Mutating a minibinder against a Bacillaceae adhesin

The target is an adhesin from Bacillaceae, possibly a single domain of it: MYITDEAKQLLEKSGVVGIRLYTVPNSNDGPQIALAIDEPHEFDRVQTIKGIKVAFDPSVTGTEILTLDKEENENGVGLVLTGPGSYS

The starting minibinder: SKEEEERAKRYAMLKKILKRMEKKLEELKKDPDAKVFNVAEAFFNDKGKPIAYIADTIEEYEKIINYYKKLLKALQ

Here is the predicted structure of the unmutated complex.
Amino acid sequence: MYITDEAKQLLEKSGVVGIRLYTVPNSNDGPQIALAIDEPHEFDRVQTIKGIKVAFDPSVTGTEILTLDKEENENGVGLVLTGPGSYS
Amino acid sequence: SKEEEERAKRYAMLKKILKRMEKKLEELKKDPDAKVFNVAEAFFNDKGKPIAYIADTIEEYEKIINYYKKLLKALQ
């Protein structure tokens, strides 16, 4: 998983020291990955990426090609996960 | 149908996210000195580009909750 400079700056500005990725159960159209500001769970795989602690629930796969990026719109500013198909 | 199943799963997940956010909002209101540094939970896929919004204040957090409530209604 990659983290952009923009996403890193957003997390640091907000005082976020770590995030957790997990899956929504029963997805039929590919992985539905959710993101939360949360402490690692017992069986999470924890990795530091660009200085950000990222905890992966055991159900999370295929993140090697995903990028965590900043997104801003009329509703606010936040984080998105993008992959090769997300730019089309 | 597959489309109805997909919508039902999005509805259930967004409902779970809203539950966690509303619980957190109540905790923040009990401790007004607490800092709000939260990413709103969202599921990520190639549909609709969901955003995990970050709020720095209770007011910002309430706006995100209200936005997610609107999304939840649209999924019914």

All the structures and binding outcomes here are computational predictions, and none has been measured.

Q: Round 1 tries K9L in the binder's first helix, where Lys9 only grazes the target's Ser27 and Asn28. What does leucine do here?

A: The calculation favors it, and K9L enters the running best. Leu9 rests against the target's Pro25, while the binder's Glu6 gains a hydrogen bond to target Ser27. A nonpolar side chain probably suits the proline ring better than a charged one, though contacts also shift elsewhere.

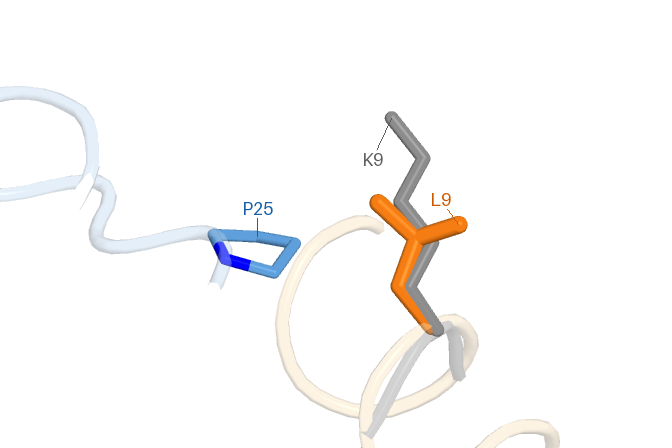
K9L near target Pro25, with the old binder laid onto the new pose, the old side chain gray, the new one orange and the target blue. Each close-up shows one of several predicted models, with close polar atoms joined by dashes; the text follows the consensus of the predictions, so the two can differ.

Q: Tyr53, on the binder's strand, hydrogen bonds to the target's Asn73 and lies against Asn73, Asn75 and Gly76. How does Y53V fare?

A: It is strongly disfavored, and the model cannot place the binder reliably. Valine generally suits strands, but it is probably too short to cover the surface that the ring does.

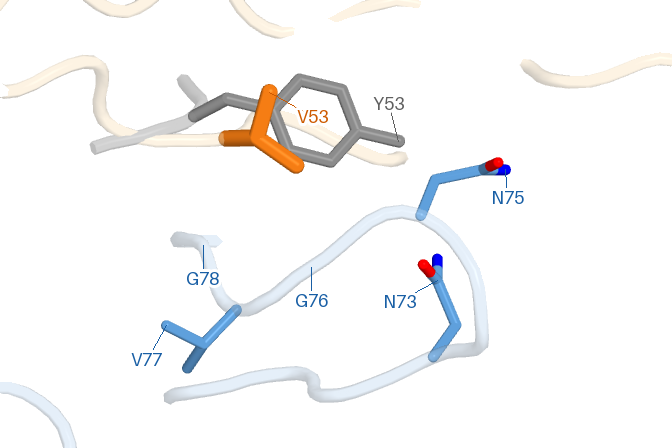
Y53V beside target Asn73, Asn75 and Gly76.

Q: The binder's Asp56 sits in a loop and hydrogen bonds to the target's Ser14. What happens with D56S?

A: The prediction hardly moves, so the running best stays. Ser56 has no lasting contact with the target, which suggests that the hydrogen bond contributes little.

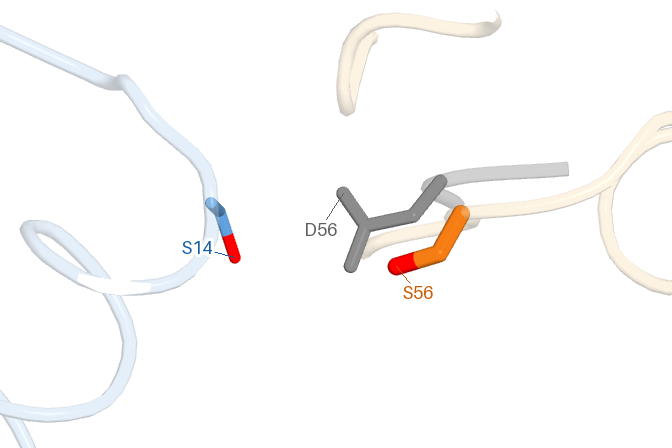
D56S next to target Ser14.

Q: In the same loop, Ile54 touches the target's Leu10, Ile37 and Leu79 and forms a backbone hydrogen bond with its Val77. Does I54V change anything?

A: The model sees about the same chance of binding, and the mutation is not kept. Val54 retains the Leu10 contact and the backbone bond but loses Ile37 and Leu79. This hydrophobic patch apparently tolerates a slightly smaller side chain.

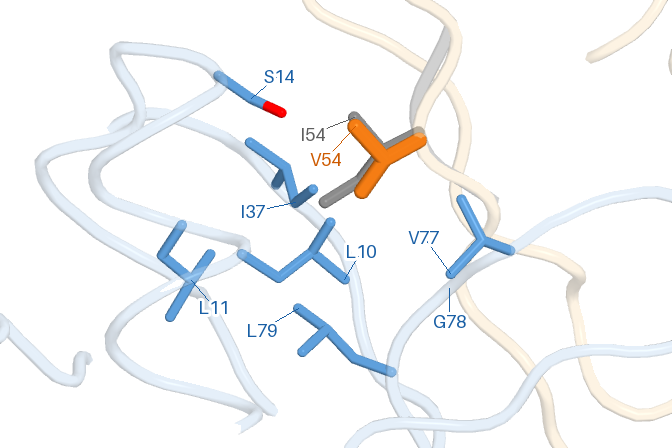
I54V among target Leu10, Ile37, Val77 and Leu79.

Q: Round 5 pairs A52E with I54M. The binder's Ala52 touches target Leu35 and bonds backbone to backbone with Leu79, while its Ile54 sits on the patch just described. What is the result?

A: The pair is less likely to bind, by the model, which finds no dependable pose. A charge beside the target's Leu35 is a plausible cause, since burying it means stripping away water, but the flexible methionine could also be responsible.

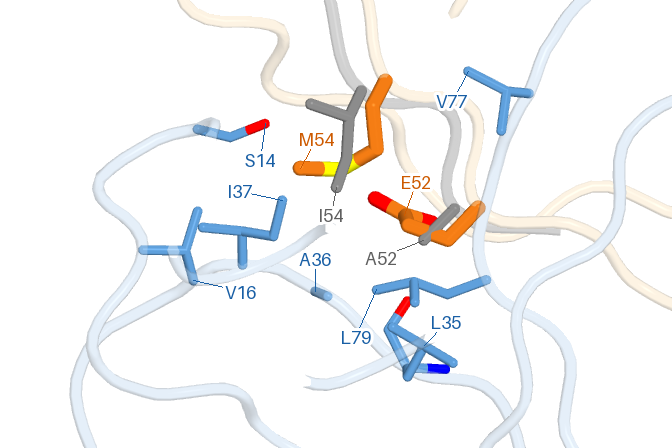
A52E and I54M near target Leu35, Ile37 and Leu79.

Q: Glu6, in the binder's first helix, touches the target's Asn26 and Ser27 and hydrogen bonds to the latter. What about E6F?

A: The calculation calls it a draw, and Glu6 stays. Phe6 lies along the target's Pro25, Asn26 and Ser27, so added surface contact may offset the lost hydrogen bonding.

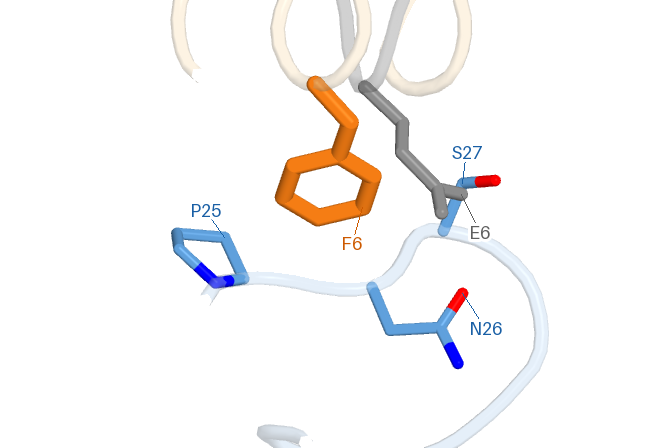
E6F alongside target Pro25, Asn26 and Ser27.

Q: Y53Q returns to the binder tyrosine that meets the target's Asn73, Asn75 and Gly76. How does glutamine compare?

A: The calculation disfavors it and leaves the binder's placement uncertain. Glutamine can form hydrogen bonds, so this result and Y53V together suggest that the flat aromatic ring is the valuable part.

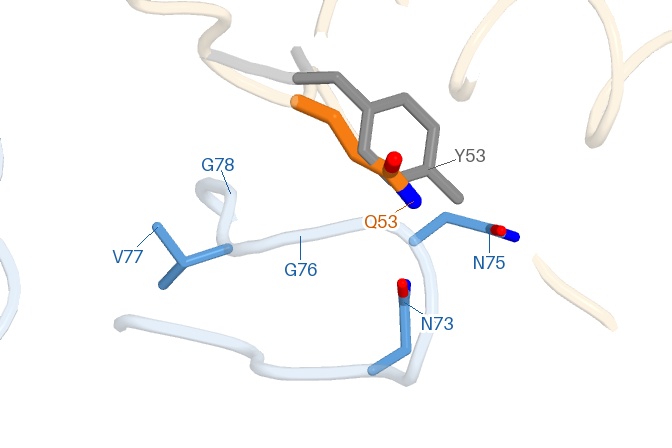
Y53Q beside target Asn73, Asn75 and Gly76.

Q: The binder's loop residue Ala42 touches the target's Leu35 and shares a backbone hydrogen bond with it. What does A42L do?

A: It is neither favored nor disfavored, and is set aside. Leu42 keeps both interactions and also reaches the target's Ala34, but the extra bulk seems to bring no net benefit.

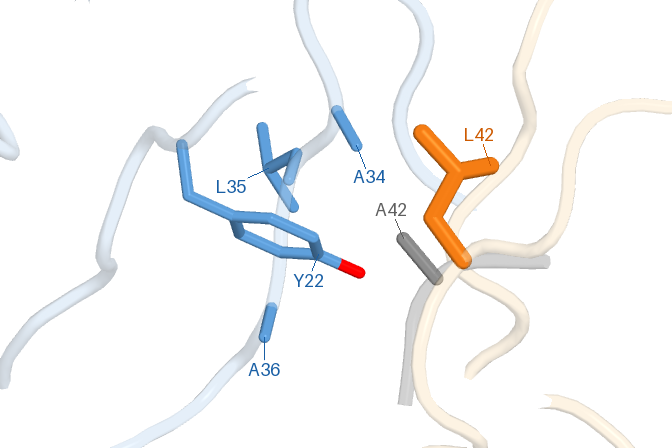
A42L with target Tyr22, Ala34, Leu35 and Ala36.

Q: Lys2, near the start of the binder's first helix, has no consistent contact with the target. Does K2S matter?

A: The calculation is indifferent, so Lys2 remains. Ser2 finds no stable partner either, and the contacts lost elsewhere, such as binder Phe44 with target Val24, appear to cost little.

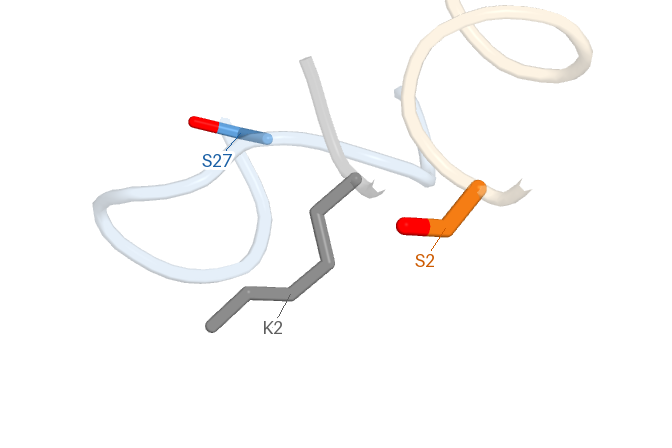
K2S near target Ser27.

Q: In the binder's second helix, Tyr67 leans on the target's Asn75. How is Y67H received?

A: It comes out level with the running best and is not adopted. His67 also meets Asn75, so either ring seems able to serve.

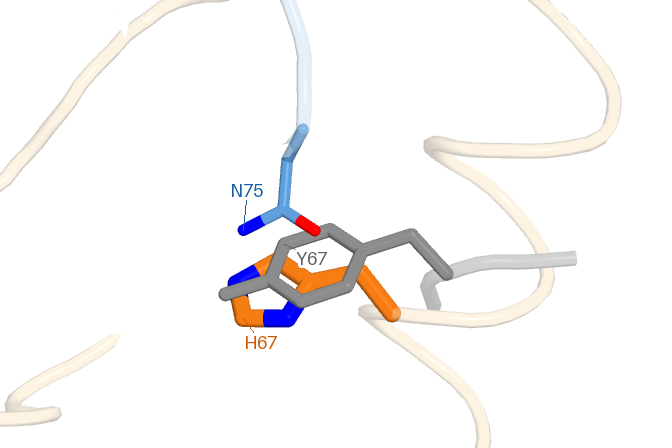
Y67H next to target Asn75.

Q: Round 11 combines K16R and K49R. The binder's Lys16, in the first helix, has no regular target partner, while its loop residue Lys49 forms a salt bridge with target Glu71 and touches Val80. What do arginines do?

A: Predicted binding is about unchanged, and both lysines stay. Arg16 remains unengaged, and Arg49 keeps the salt bridge while trading the target's Val80 for Tyr87. Preserving the charges probably makes these swaps mild.

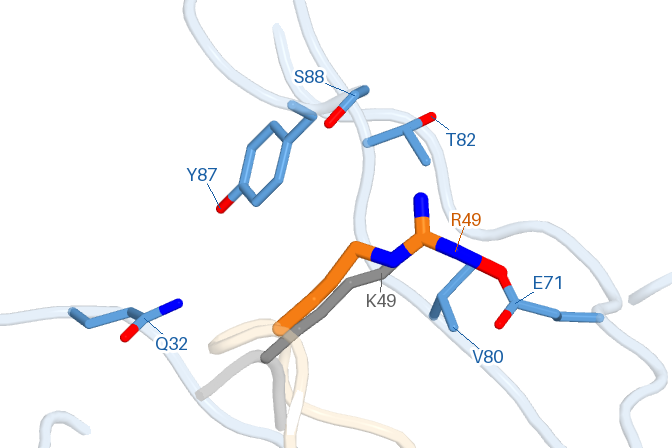
K49R with target Glu71, Val80 and Tyr87.

Q: Glu3, in the binder's first helix, makes no persistent target contact. What follows from E3H?

A: The model shows no real preference, leaving the running best as it is. His3 does not engage the target either, the likely reason it matters so little.

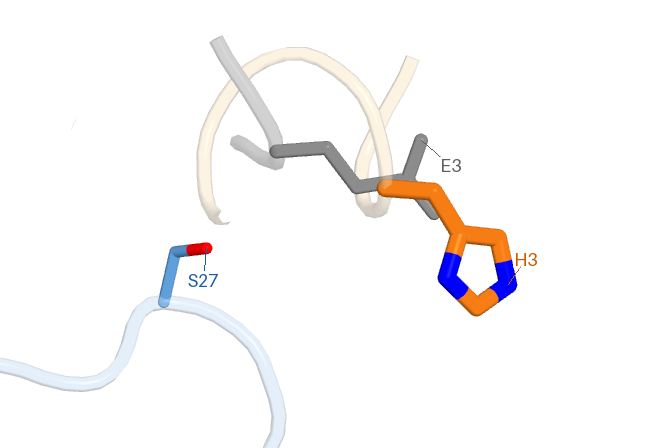
E3H near target Ser27.

Q: A42G removes the methyl group from the binder's Ala42, which touches target Leu35 and bonds to its backbone. How does glycine fare?

A: This design is more likely to bind, by the model, and becomes the running best. Gly42 keeps the bond to Leu35, and its backbone gains another to the target's Tyr22. Further along the binder, Asn45 now hydrogen bonds to target Glu71 as Lys49 loses its salt bridge, and Pro50 gains both contact and a backbone bond with target Leu81. Since leucine is neutral here, glycine's backbone freedom is a likelier explanation than simple relief of crowding.

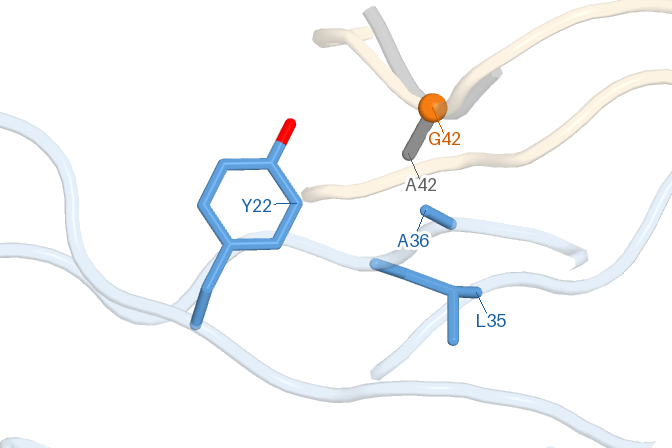
A42G with target Tyr22, Leu35 and Ala36.

Q: The binder's Lys49 now touches target Val80, and its Pro50, on the strand, touches target Ala34 and Leu81 and bonds to the latter's backbone. What do K49T and P50M do together?

A: They are disfavored by the calculation and dropped. The pose shifts, with Thr49 meeting the target's Leu81 and Met50 merely brushing Leu79 and Val80. Some contacts form elsewhere, but the backbone bond at position 50 disappears, as do the hydrogen bonds from binder Glu6 and Asn45 to target Ser27 and Glu71. Proline may hold the strand in register, though neither mutation is tested alone.

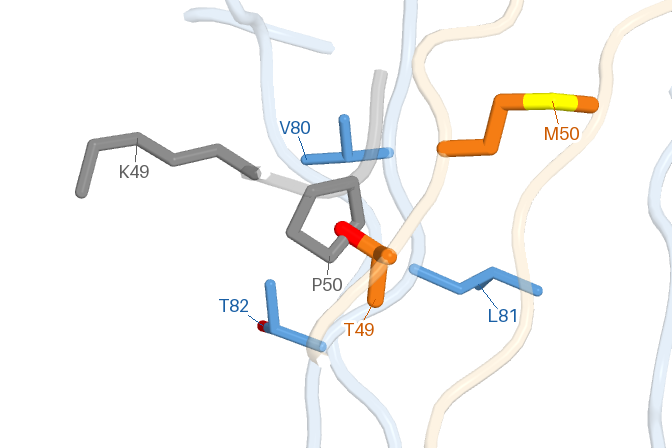
K49T and P50M near target Val80, Leu81 and Thr82, with the old binder laid onto the new pose.

Q: On the binder's strand, Ala52 now touches the target's Leu35 and Ile37 and bonds to the backbone of Leu79. What comes of A52V?

A: The calculation favors it, and it joins the running best. Val52 keeps those interactions and also presses against Leu79. A branched, nonpolar side chain probably fills this hydrophobic patch better while supporting the strand's shape.

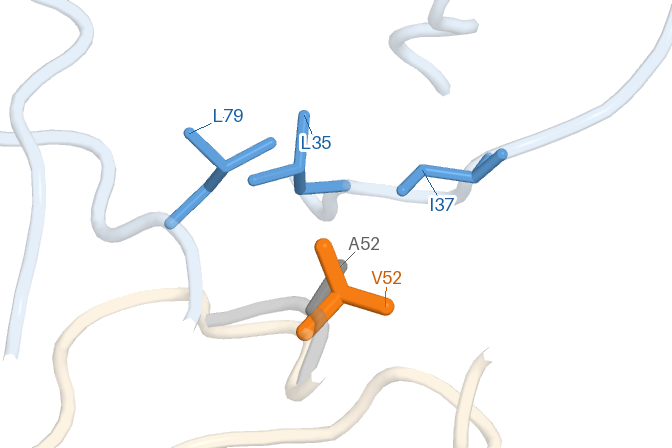
A52V among target Leu35, Ile37 and Leu79.

Q: The binder's loop residue Val39 makes only glancing contact with the target's Ile37. What does V39P bring?

A: Binding becomes more likely, by the model, so V39P is carried forward. Pro39 still only skims Ile37, and the contacts do not explain the gain. Proline may stiffen the loop in a useful shape.

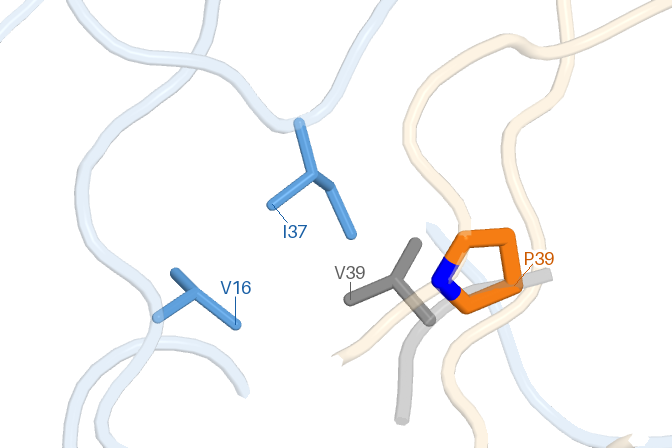
V39P near target Val16 and Ile37.

Q: Ile51, on the binder's strand, lies against the target's Glu71 and Val80. How does I51D turn out?

A: The design is far less likely to bind, by the model, and no trustworthy pose emerges. Aspartate would put a negative charge near Glu71 and remove nonpolar contact with Val80, and it is a poor strand former. Any of these could contribute.

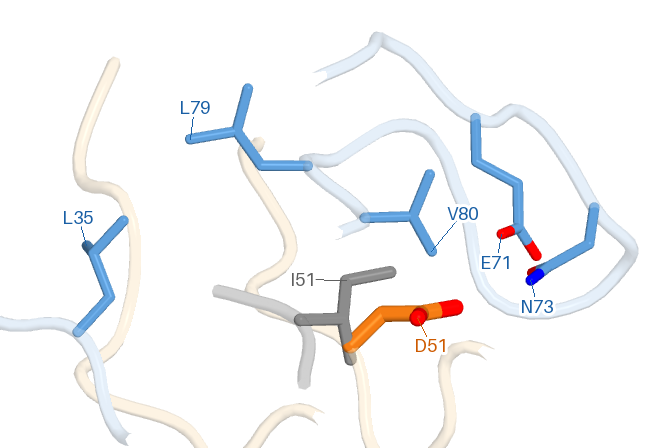
I51D with target Glu71, Leu79 and Val80.

Q: V52A restores alanine where the binder's Val52 meets the target's Leu35, Ile37 and Leu79, this time with binder Pro39 present. What happens?

A: The calculation disfavors it heavily, so Val52 stays. Ala52 keeps the Leu35 contact and the backbone bond, but no longer nestles against Ile37 or Leu79. The binder's Ala40 also loses its backbone bond to target Ile37, which suggests that filling this patch helps seat the neighboring loop.

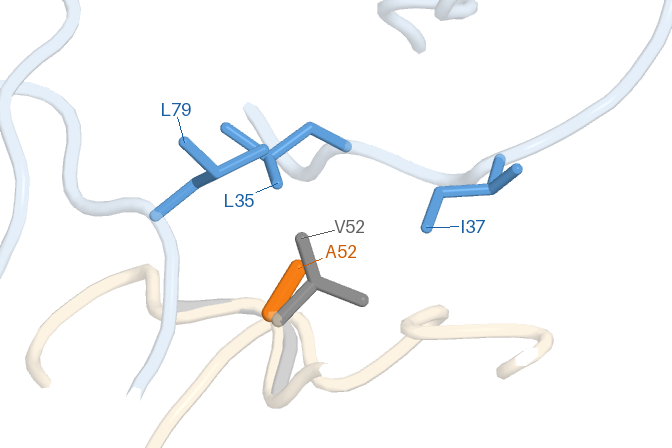
V52A among target Leu35, Ile37 and Leu79.

Q: Round 19 makes I51F and Y53F on the binder's strand. Ile51 touches the target's Glu71 and Val80, while Tyr53 hydrogen bonds to target Asn73 and covers Asn75 and Gly76. How do phenylalanines compare?

A: The pair is favored by the calculation and becomes the running best. Phe51 keeps the old contacts and adds the target's Gly78 and Leu79. Phe53 gives up Asn73 but stays on Asn75 and Gly76, consistent with the ring mattering more than the hydroxyl. The wider reach of Phe51 may drive the gain, but the two mutations are not separated.

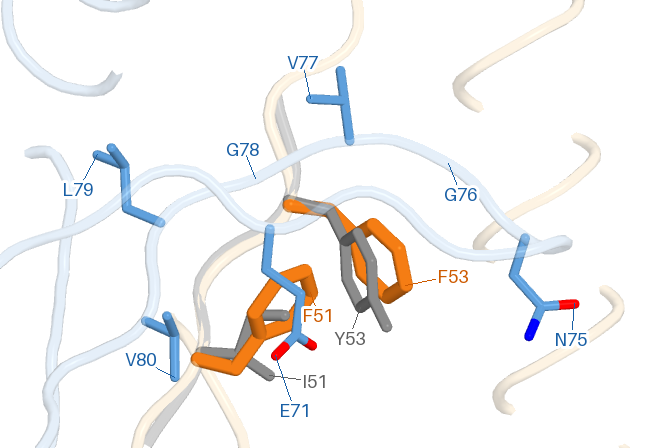
I51F and Y53F with target Glu71, Asn75, Gly76, Gly78, Leu79 and Val80.

The overall best carries K9L, V39P, A42G, I51F, A52V and Y53F. The calculation favors it over the start by a large margin and is confident of its interface.

Its sequence: SKEEEERALRYAMLKKILKRMEKKLEELKKDPDAKVFNPAEGFFNDKGKPFVFIADTIEEYEKIINYYKKLLKALQ

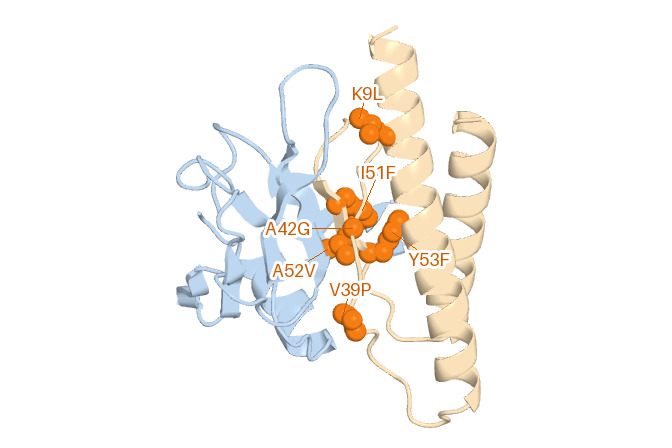
The whole final complex, with the target pale blue, the binder pale orange and the side chains that differ from the start as orange spheres.

The predictions favor a binder that lays a strand along the target's Val77 to Leu81, with backbone hydrogen bonds from binder positions 50, 52 and 54. Position 52 does best with valine against the target's Leu35, Ile37 and Leu79. Position 51 suits a large nonpolar side chain, 53 an aromatic ring over target Asn75 and Gly76, and 54 either isoleucine or valine against target Leu10.

Beside that strand, the model prefers a loop that bonds to the backbone of target Leu35 and Ile37, with proline at binder position 39 and glycine at 42. It also favors leucine at binder position 9, against target Pro25. The swaps tried at binder positions 2, 3, 6, 16, 56 and 67 make little difference.

The predictions argue against aspartate at binder position 51, shrinking 52 to alanine, and replacing the ring at 53 with valine or glutamine. Glutamate at 52 and the loss of Pro50 also look risky, though each is seen only alongside another mutation.